Nanobody design against a Saprospirales DinB-like protein

The target was a DinB-like domain-containing protein from Saprospirales, possibly one domain of a longer chain. The site lay mostly on helices and mixed charged, polar and hydrophobic side chains. All structures and binding effects described here were inferred by computation, and none was observed experimentally.

Target sequence: MNGKQGISNIVMQINDILIDIESNLYKMPLAIYNGSSIGQHFRHIYDFFRCLVYGVQENVVDYARRERDLQIEQDPRFALAAFQRELDYLLTLDEQMPLSVRADFSTHSDVGRPEYPTSVGRELMFVHDHAVHHLAMIKIGLQNEAPDLLKDKNFGVAPSTIKFRQQEA

Starting nanobody (VHH), numbered sequentially along the chain: QVQLVESGGGLVRTGGSLRLSCAASGSLNSNTVTKWYRQAPGLQREWIATIVNDDDVLYASSVEGRFTGSRENEETVYLYLNNLEPEDTAVYYCEVFYQNTRESYWGQGTQVTVSS

In silico complex, binder last:
């Protein structure tokens, strides 16, 4: 299994929720998220997909330079189409293609942000892992608000954790 | 303007096989992605397979092991449906995404009906 298949499985999990979730719930501020919404967690996932796609075009990926498109966090059908469009582009890429990634370690004024060599495949791994984190947060919110949307027990679970659980069964 | 035409659908008994094709008026190459979907009456459209290149095909868990996709030339993508069950009854659609325009095109669909 390669990075493209991994990211496709992430989008499949995303689609399973976005197809059925009610728009009001999607946008609703939740106390468990300190006032953030399920939609904002999906937007965080989308922003990283978008940063990678844009970074390929610029030959430099910068995950701190995010669009924060409000339509993604407010409209689950808009988000669904947007995720599919970014996935389709990523699936056309060569995972071996070299890139640079611009890091951001400081919470203060940004002076001297380093750039590191990377590849499309390595950044697909990062975007995948970032998405798993946010899907796990989304799962927590949905368990409280609409548990019937969670049809897959492995939703938001890292592949390594799934394999470990299979060894214990 | 790209035209897509699905074909190869039909009526088949449980356990049977079909080969669907998606014929494109434009090129199907490493800069395109072809996807197969299906839609049963009253249900939402379900993604079932993505053909990235000759060696890289992704499947939904509902069809993995039974369906095989391939791009055998620059004009046609196939979906081989094996061990068909009544639950596979649907209209099957192909979609092709073109990297250079970031646009997708859809076919009109081909009906697959699986009888018990």
């Amino acid at each position: 299994m390669n990075g493209k298949q991994g990211i496709s499985n992430i989008v499949m999990q995303i689609n399973d929720i976005l197809i059925d979730i009610e728009s009001n719930l999607y946008k609703m501020p939740l106390a468990i998220y300190n006032g953030s919404s399920i939609g904002q967690h999906f937007r965080h996932i989308y922003d990283f997909f978008r940063c990678l796609v844009y970074g390929v075009q610029e030959n430099v990926v910068d995950y701190a330079r995010r669009e924060r498109d409000l339509q993604i966090e407010q409209d689950p059908r808009f988000a669904l189409a947007a995720f599919q469009r970014e996935l389709d582009y990523l699936l056309t890429l060569d995972e071996q293609m070299p890139l640079s990634v611009r890091a951001d370690f400081s919470t203060h004024s940004d002076v001297g942000r380093p750039e590191y060599p990377t590849s499309v495949g390595r950044e697909l791994m990062f975007v995948h892992d970032h998405a798993v984190h946010h899907l796990a947060m989304i799962k927590i919110g949905l368990q409280n608000e609409a548990p019937d949307l969670l049809k897959d027990k492995n939703f938001g679970v890292a592949p390594s954790t799934i394999k470990f659980r299979q060894q214990e069964a | 303007q790209v035209q897509l035409v699905e074909s190869g659908g039909g009526l088949v008994r449980t356990g049977g096989s079909l080969r669907l094709s998606c014929a494109a008026s434009g090129s199907l190459n490493s800069n395109t992605v072809t996807k197969w979907y299906r839609q049963a009456p009253g249900l939402q459209r379900e993604w079932i397979a993505t053909i990235v290149n000759d060696d890289d095909v992704l499947y939904a868990s509902s069809v993995e092991g039974r369906f095989t996709g391939s791009r055998e030339n620059e004009e046609t993508v196939y979906l081989y449906l094996n061990n068909l069950e009544p639950e596979d009854t649907a209209v099957y659609y192909c979609e092709v995404f073109y990297q250079n325009t970031r646009e997708s095109y859809w076919g009109q669909g081909t009906q697959v009906t699986v009888s018990s």

Each round mutated the incumbent, the best design up to that point. Mutated residues always belonged to the binder.

Round 1 put threonine in place of Asp56 in CDR2, which grazed target Asn2, and valine in place of Phe97 in CDR3, which rested on target Asp88, Tyr89 and Thr92. Predicted affinity was far lower than the incumbent's, and the variant was dropped. It had no reliable pose. Valine probably could not cover the ring's footprint, though neither mutation was isolated.

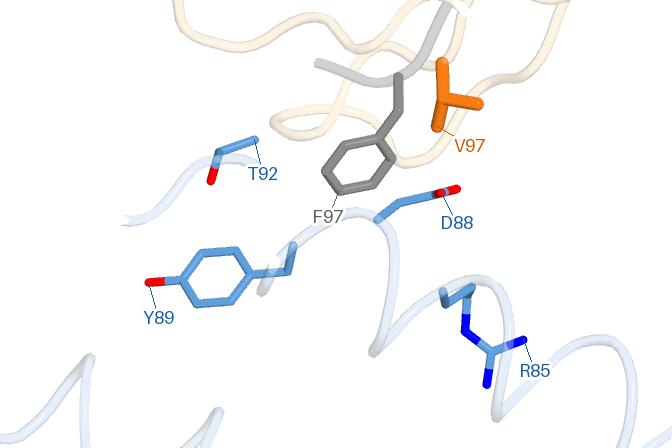
Valine in place of Phe97 near target Asp88, Tyr89 and Thr92, with the old side chain gray, the new one orange and target residues blue. Throughout, dashed lines are the polar contacts of just the one model drawn; the discussion ignores those that don't recur across predictions.

Round 2 put glycine in place of Gln99 in CDR3, which lay against target Tyr89 and Thr92 and hydrogen-bonded to the latter. The prediction was a gain of affinity, making this the incumbent. Glycine only brushed those residues, so contacts did not explain the gain. Less bulk or a freer backbone may have suited the loop.

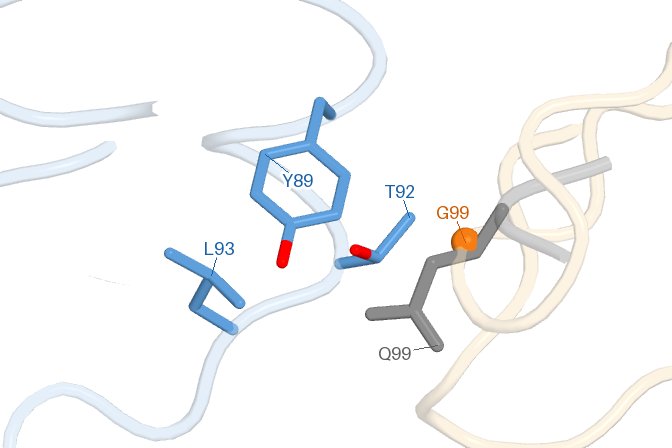
Glycine in place of Gln99 near target Tyr89, Thr92 and Leu93.

Round 3 combined tryptophan in place of Thr50 in CDR2, which skimmed target Leu91, with lysine in place of Gly99, beside target Tyr89 and Thr92. Owing to the pair, the modelled complex weakened greatly, and both were discarded. No dependable pose emerged. Either larger side chain could have crowded the helix.

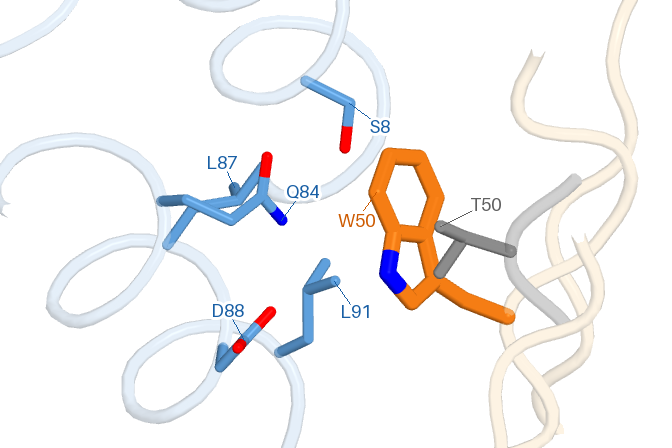
Tryptophan in place of Thr50 near target Gln84, Asp88 and Leu91.

Round 4 tried isoleucine in place of both Val33 in CDR1, which contacted target Leu91 and Thr92, and Gly99, which brushed target Tyr89 and Thr92. Expected affinity was far lower, and the incumbent stayed. The variant could not be placed confidently, perhaps because one or both positions lacked room for added branched bulk.

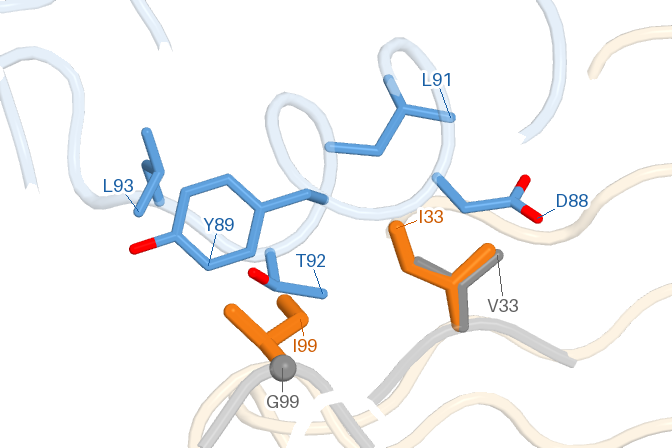
Isoleucine in place of Val33 and Gly99, overlaid on the earlier pose near target Tyr89, Leu91 and Thr92.

Round 5 introduced serine in place of Asn53, leucine in place of Asp56 and proline in place of Asn100. Asp56 had hydrogen-bonded to target Asn2 and Gln5 in the incumbent, while neither asparagine had a steady contact. A large gain of affinity was predicted, and all three were kept. Leu56 settled against target Lys4 and Gln5, and binder Lys35 packed against target Asp88. Ser53 and Pro100 made no lasting contact. Hydrophobic packing and a stiffer CDR3 may both have helped, but their shares were unknown.

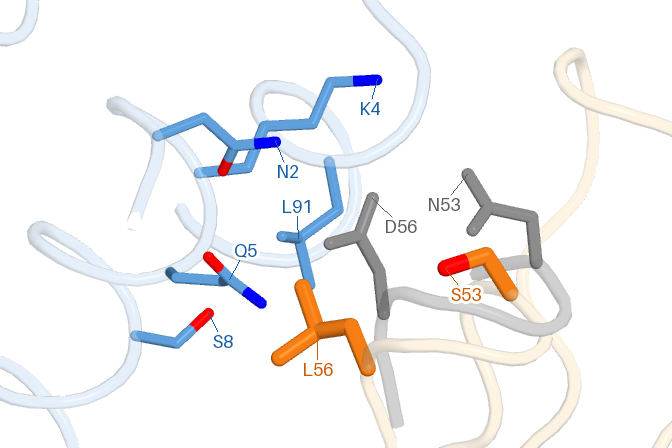
Leucine in place of Asp56 and serine in place of Asn53 near target Asn2, Lys4 and Gln5.

Round 6 put leucine in place of Phe97, the ring on target Asp88, Tyr89 and Thr92. With this mutation the computed complex weakened, so phenylalanine remained. Leucine held Asp88 and Thr92 but lost Tyr89, while binder Val33 picked up Thr92. Reaching the tyrosine seemed to matter.

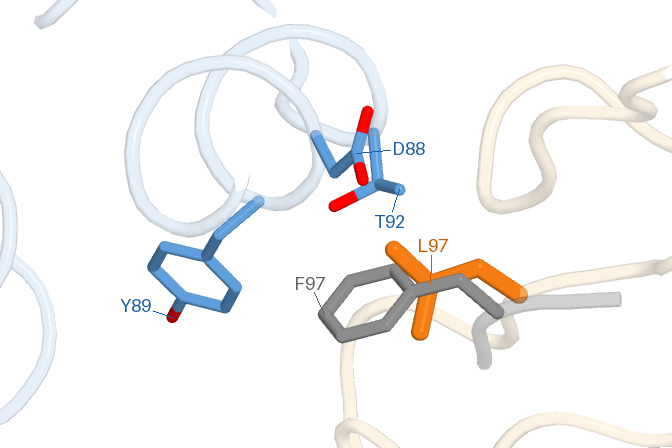
Leucine in place of Phe97 near target Asp88, Tyr89 and Thr92.

Round 7 paired tyrosine in place of Val33, which sat on target Leu91, with valine in place of Leu58 in CDR2, which met target Ser8 and Met12. Predicted affinity fell far below the incumbent's, and neither was retained. There was no trustworthy pose. Crowding at 33 and lost reach at 58 were both plausible.

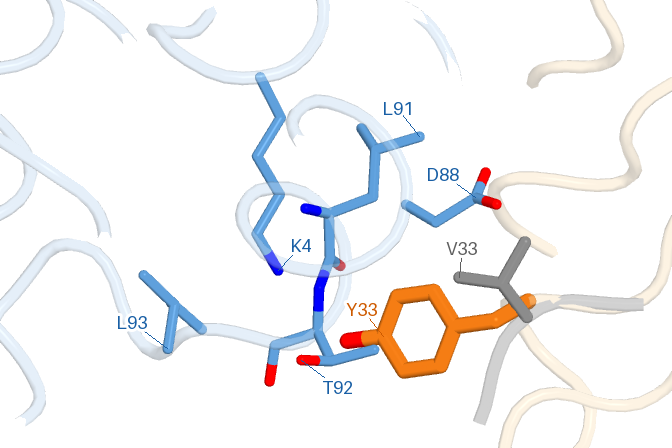
Tyrosine in place of Val33, overlaid on the earlier pose near target Asp88, Leu91 and Thr92.

Round 8 tested tyrosine in place of Phe97, still lying across target Asp88, Tyr89 and Thr92. Essentially no change in affinity was predicted, and the incumbent stood. Tyrosine preserved the same contacts, suggesting that the ring did the work and the hydroxyl added little.

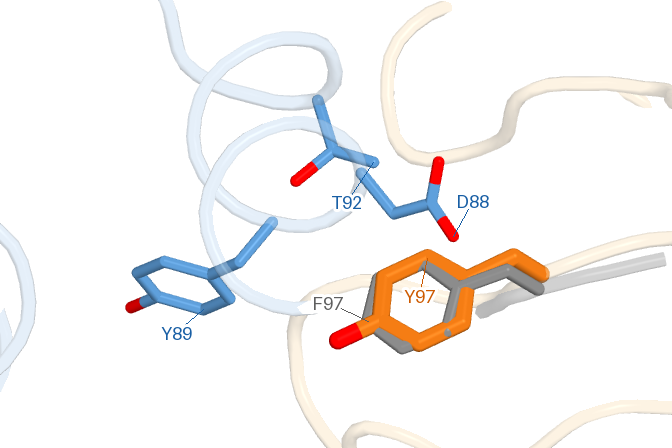
Tyrosine in place of Phe97 near target Asp88, Tyr89 and Thr92.

Round 9 put aspartate in place of Leu56, glutamine in place of Gly99 and asparagine in place of Pro100. Leu56 had leaned on target Lys4 and Gln5, Gly99 had grazed target Tyr89 and Thr92, and Pro100 had no steady partner. Owing to these reversions, the modelled complex weakened sharply, and they were rejected. Asp56 hydrogen-bonded to Gln5, Gln99 recovered its old contacts, and Asn100 stayed unengaged. Binder Lys35 lost its packing on target Asp88, and binder Asp55 its backbone hydrogen bond to Gln5. Ser53 alone apparently could not sustain the earlier gains.

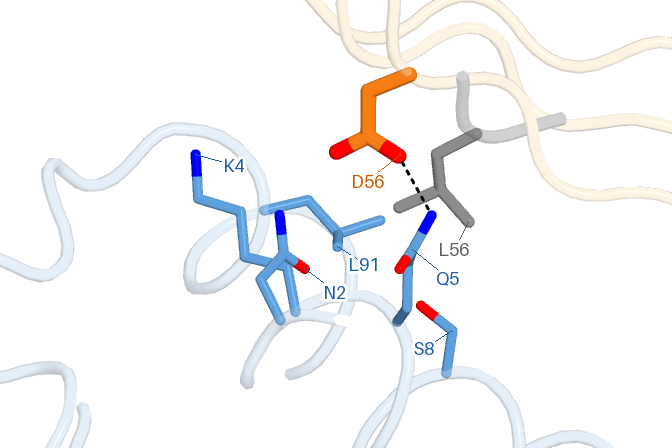
Aspartate in place of Leu56 near target Asn2, Lys4 and Gln5.

Round 10 used glutamate in place of Leu56, next to target Lys4 and Gln5, and histidine in place of Leu58, next to target Ser8 and Met12. Computed affinity was lower, so both leucines stayed. Glu56 hydrogen-bonded to target Asn2, and His58 touched Gln5 and hydrogen-bonded to Ser8, but binder Asp55 lost its backbone bond to Gln5. Polar groups, which must shed water to bind, probably did not repay the lost hydrophobic packing.

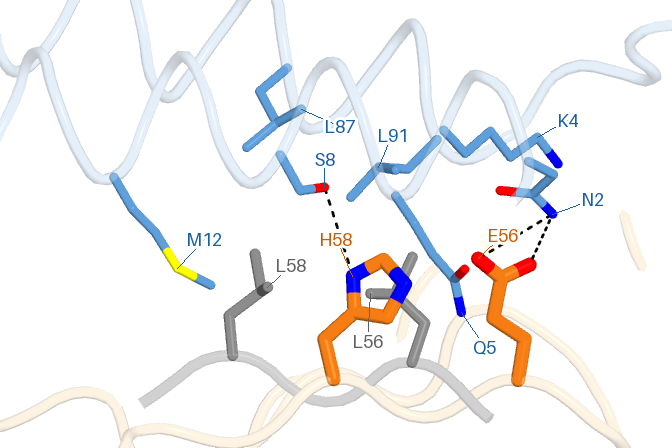
Histidine in place of Leu58 and glutamate in place of Leu56 near target Asn2, Gln5, Ser8 and Met12.

Round 11 put asparagine in place of Gly99, which lightly touched target Tyr89 and Thr92. The prediction was a large loss of affinity, and glycine was retained. Asparagine contacted both residues and hydrogen-bonded to Thr92, as glutamine had. This suggested that a side chain here cost more in fit than its contacts returned.

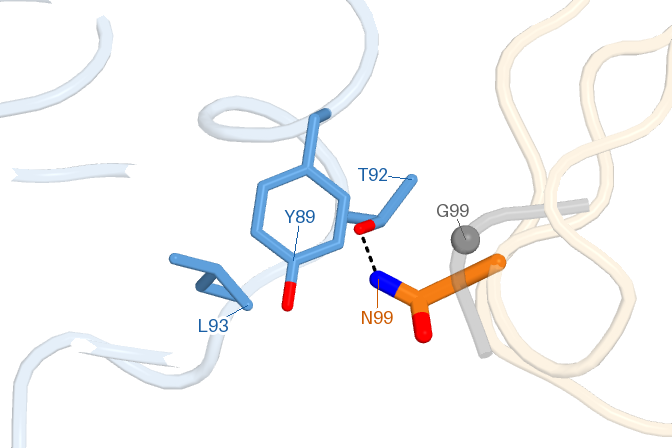
Asparagine in place of Gly99 near target Tyr89, Thr92 and Leu93.

Round 12 altered CDR1 with threonine in place of Asn31, which skimmed target Thr92, and tryptophan in place of Val33, which rested on target Leu91. With these mutations the predicted complex weakened greatly, leaving the incumbent unchanged. No credible pose was found. The bulky indole was the likelier cause, although it was not tested alone.

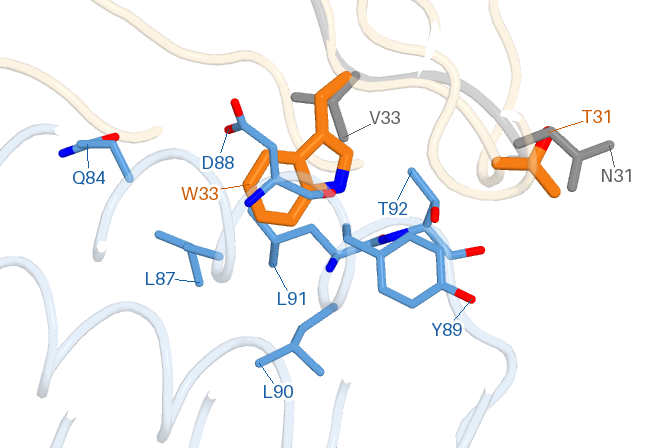
Tryptophan in place of Val33 and threonine in place of Asn31, overlaid on the earlier pose near target Asp88, Leu91 and Thr92.

Round 13 brought serine in place of Thr32, at the edge of target Thr92, and threonine in place of Val33, against target Leu91. Expected affinity was far lower, and the pair was dropped. Both new residues kept the old contacts, but binder Lys35 lost its packing on target Asp88 and binder Asp55 its backbone bond to target Gln5. Threonine is about valine's size, so polarity beside Leu91 may have hurt, or Ser32 may have loosened the loop.

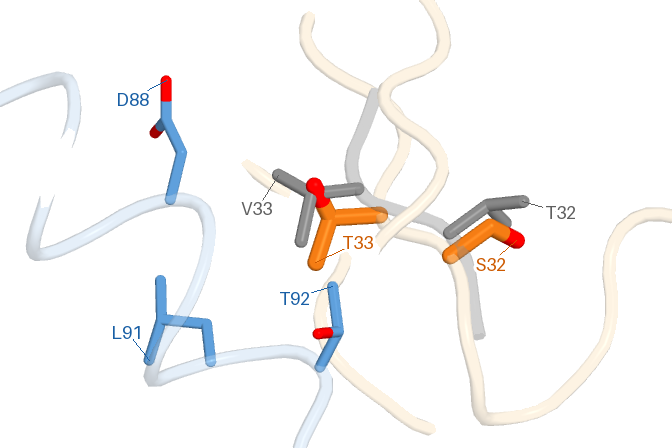
Threonine in place of Val33 and serine in place of Thr32 near target Asp88, Leu91 and Thr92.

Round 14 put glutamine in place of Val33, on target Leu91, and tyrosine in place of Arg102 in CDR3. The arginine had formed a salt bridge with target Glu86 and lain against target Tyr89, close to the like charges of target Arg50 and Arg85. A large loss of affinity was predicted, and neither mutation was kept. The pose was unresolved. Removing the salt bridge or setting an amide against leucine could each have been responsible.

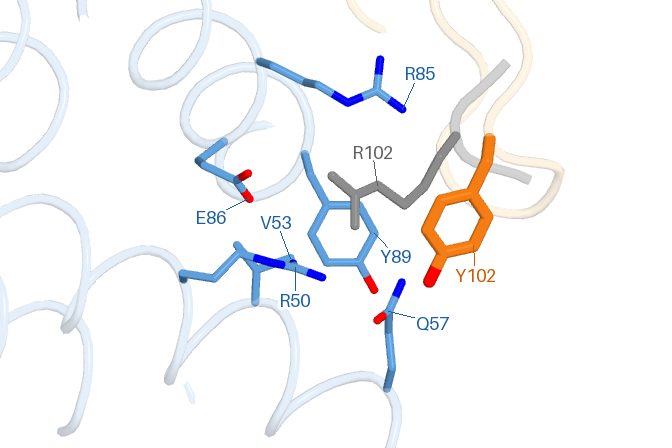
Tyrosine in place of Arg102, overlaid on the earlier pose near target Arg50, Arg85, Glu86 and Tyr89.

Round 15 combined arginine in place of Asn31, which grazed target Thr92, with phenylalanine in place of Leu56, which met target Lys4 and Gln5. Owing to the pair, the modelled complex strengthened, and it became the incumbent. Phe56 kept those contacts and extended to target Ser8 and Leu91, although binder Asp55 lost its backbone bond to Gln5. Arg31 remained peripheral. The ring spanning two helices was the likelier contributor, but it was not isolated.

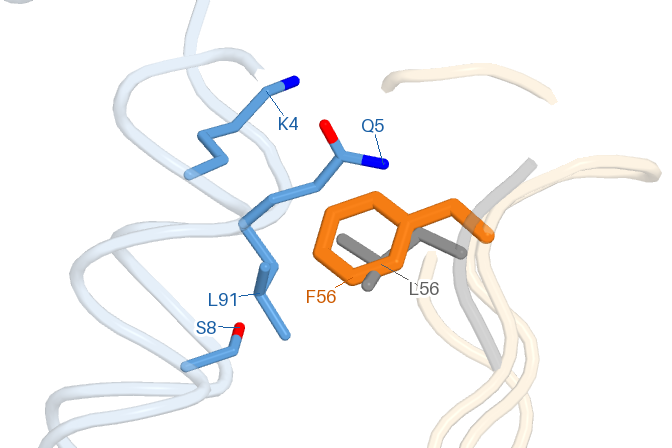
Phenylalanine in place of Leu56 near target Lys4, Gln5, Ser8 and Leu91.

Round 16 tried isoleucine in place of Lys35, which packed and formed a salt bridge with target Asp88, and methionine in place of Phe97, which covered target Asp88, Tyr89 and Thr92. Predicted affinity was higher, and both were carried forward. Ile35 still touched Asp88, and binder Met97 retained the ring's contacts. Binder Thr50 gained a hydrogen bond to Asp88, binder Val33 reached Thr92, and framework Trp47 met target Gln84. Binder Glu95 no longer sat near Asp88's like charge. Closer seating may have outweighed the lost salt bridge, with neither mutation separately creditable.

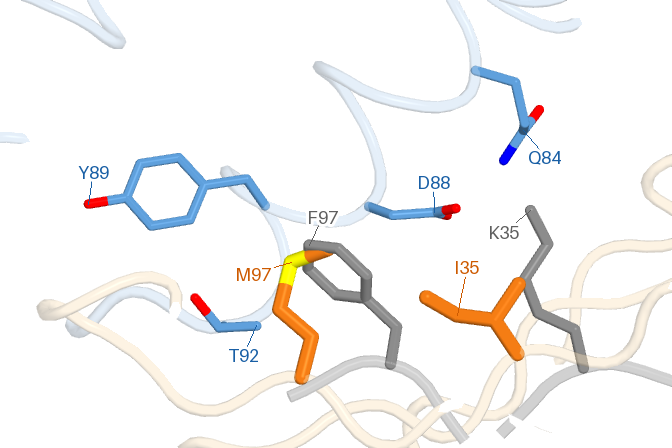
Methionine in place of Phe97 and isoleucine in place of Lys35 near target Gln84, Asp88, Tyr89 and Thr92.

Round 17 put leucine in place of Pro100, which by then touched the target's Met97 and made a backbone hydrogen bond to target Tyr89. The prediction was a loss of affinity, so proline stayed. Leucine had no steady contact, and binder Arg102 lost a hydrogen bond to the backbone of target Arg85. Proline's rigidity had probably held CDR3 in position.

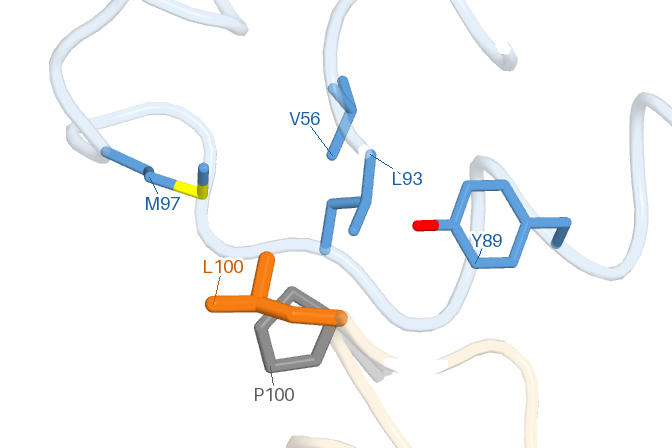
Leucine in place of Pro100 near target Tyr89, Leu93 and Met97.

Round 18 put histidine in place of Thr50, which nestled against target Asp88 and hydrogen-bonded to it. With this mutation the computed complex weakened greatly, and threonine remained. Histidine hydrogen-bonded to target Gln84 and Asp88 and pressed on Gln84 and target Leu91, but binder Glu95 again lay near Asp88. The larger ring may have shifted the fit and revived that repulsion.

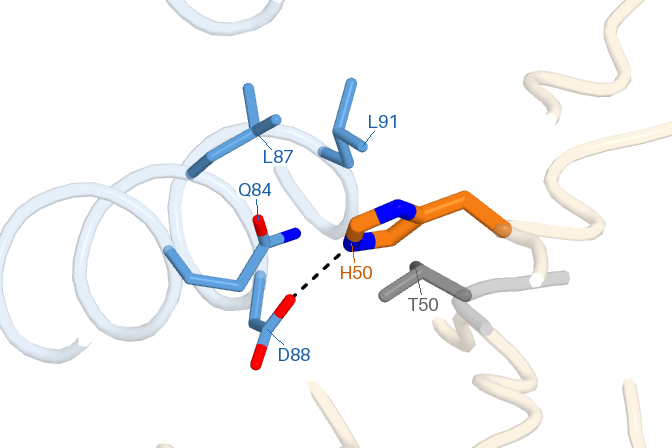
Histidine in place of Thr50 near target Gln84, Asp88 and Leu91.

The best design overall came from round 16, with a confidently modelled interface and predicted binding far stronger than the start's. It carried Arg31, Ile35, Ser53, Phe56, Met97, Gly99 and Pro100.

Final sequence: QVQLVESGGGLVRTGGSLRLSCAASGSLNSRTVTIWYRQAPGLQREWIATIVSDDFVLYASSVEGRFTGSRENEETVYLYLNNLEPEDTAVYYCEVMYGPTRESYWGQGTQVTVSS

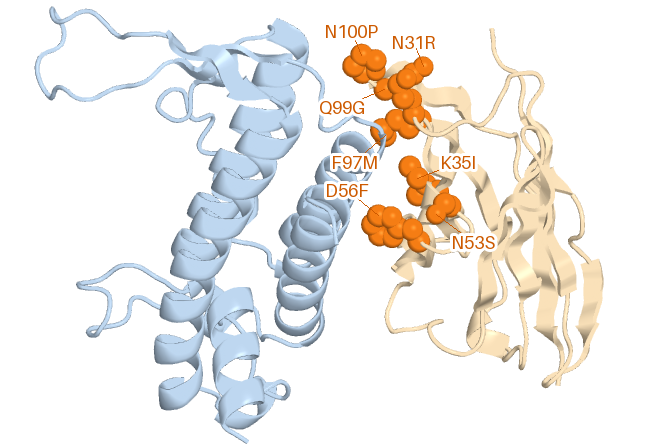
The whole final complex, with the target pale blue, the binder pale orange and side chains differing from the start as orange spheres.

The predictions favored close, largely hydrophobic cover of target Asp88, Tyr89, Leu91 and Thr92. On the binder, that meant valine at 33, a small hydrogen-bonding threonine at 50, and an aromatic or methionine at 97 that reached Tyr89, with methionine tested only alongside Ile35. Toward the target's first helix, they favored phenylalanine at 56 and leucine at 58. In CDR3 they favored glycine at 99 and proline at 100, while Arg102 and Glu95 supplied salt bridges to target Glu86 and Arg85, respectively.

They disfavored a side chain at 99, bulk at 50 and a nearby negative charge facing target Asp88. Larger or polar residues at 33 and acids at 56 also fared poorly, though always with other mutations. Extra hydrogen bonds were repeatedly predicted to be worth less than a good fit.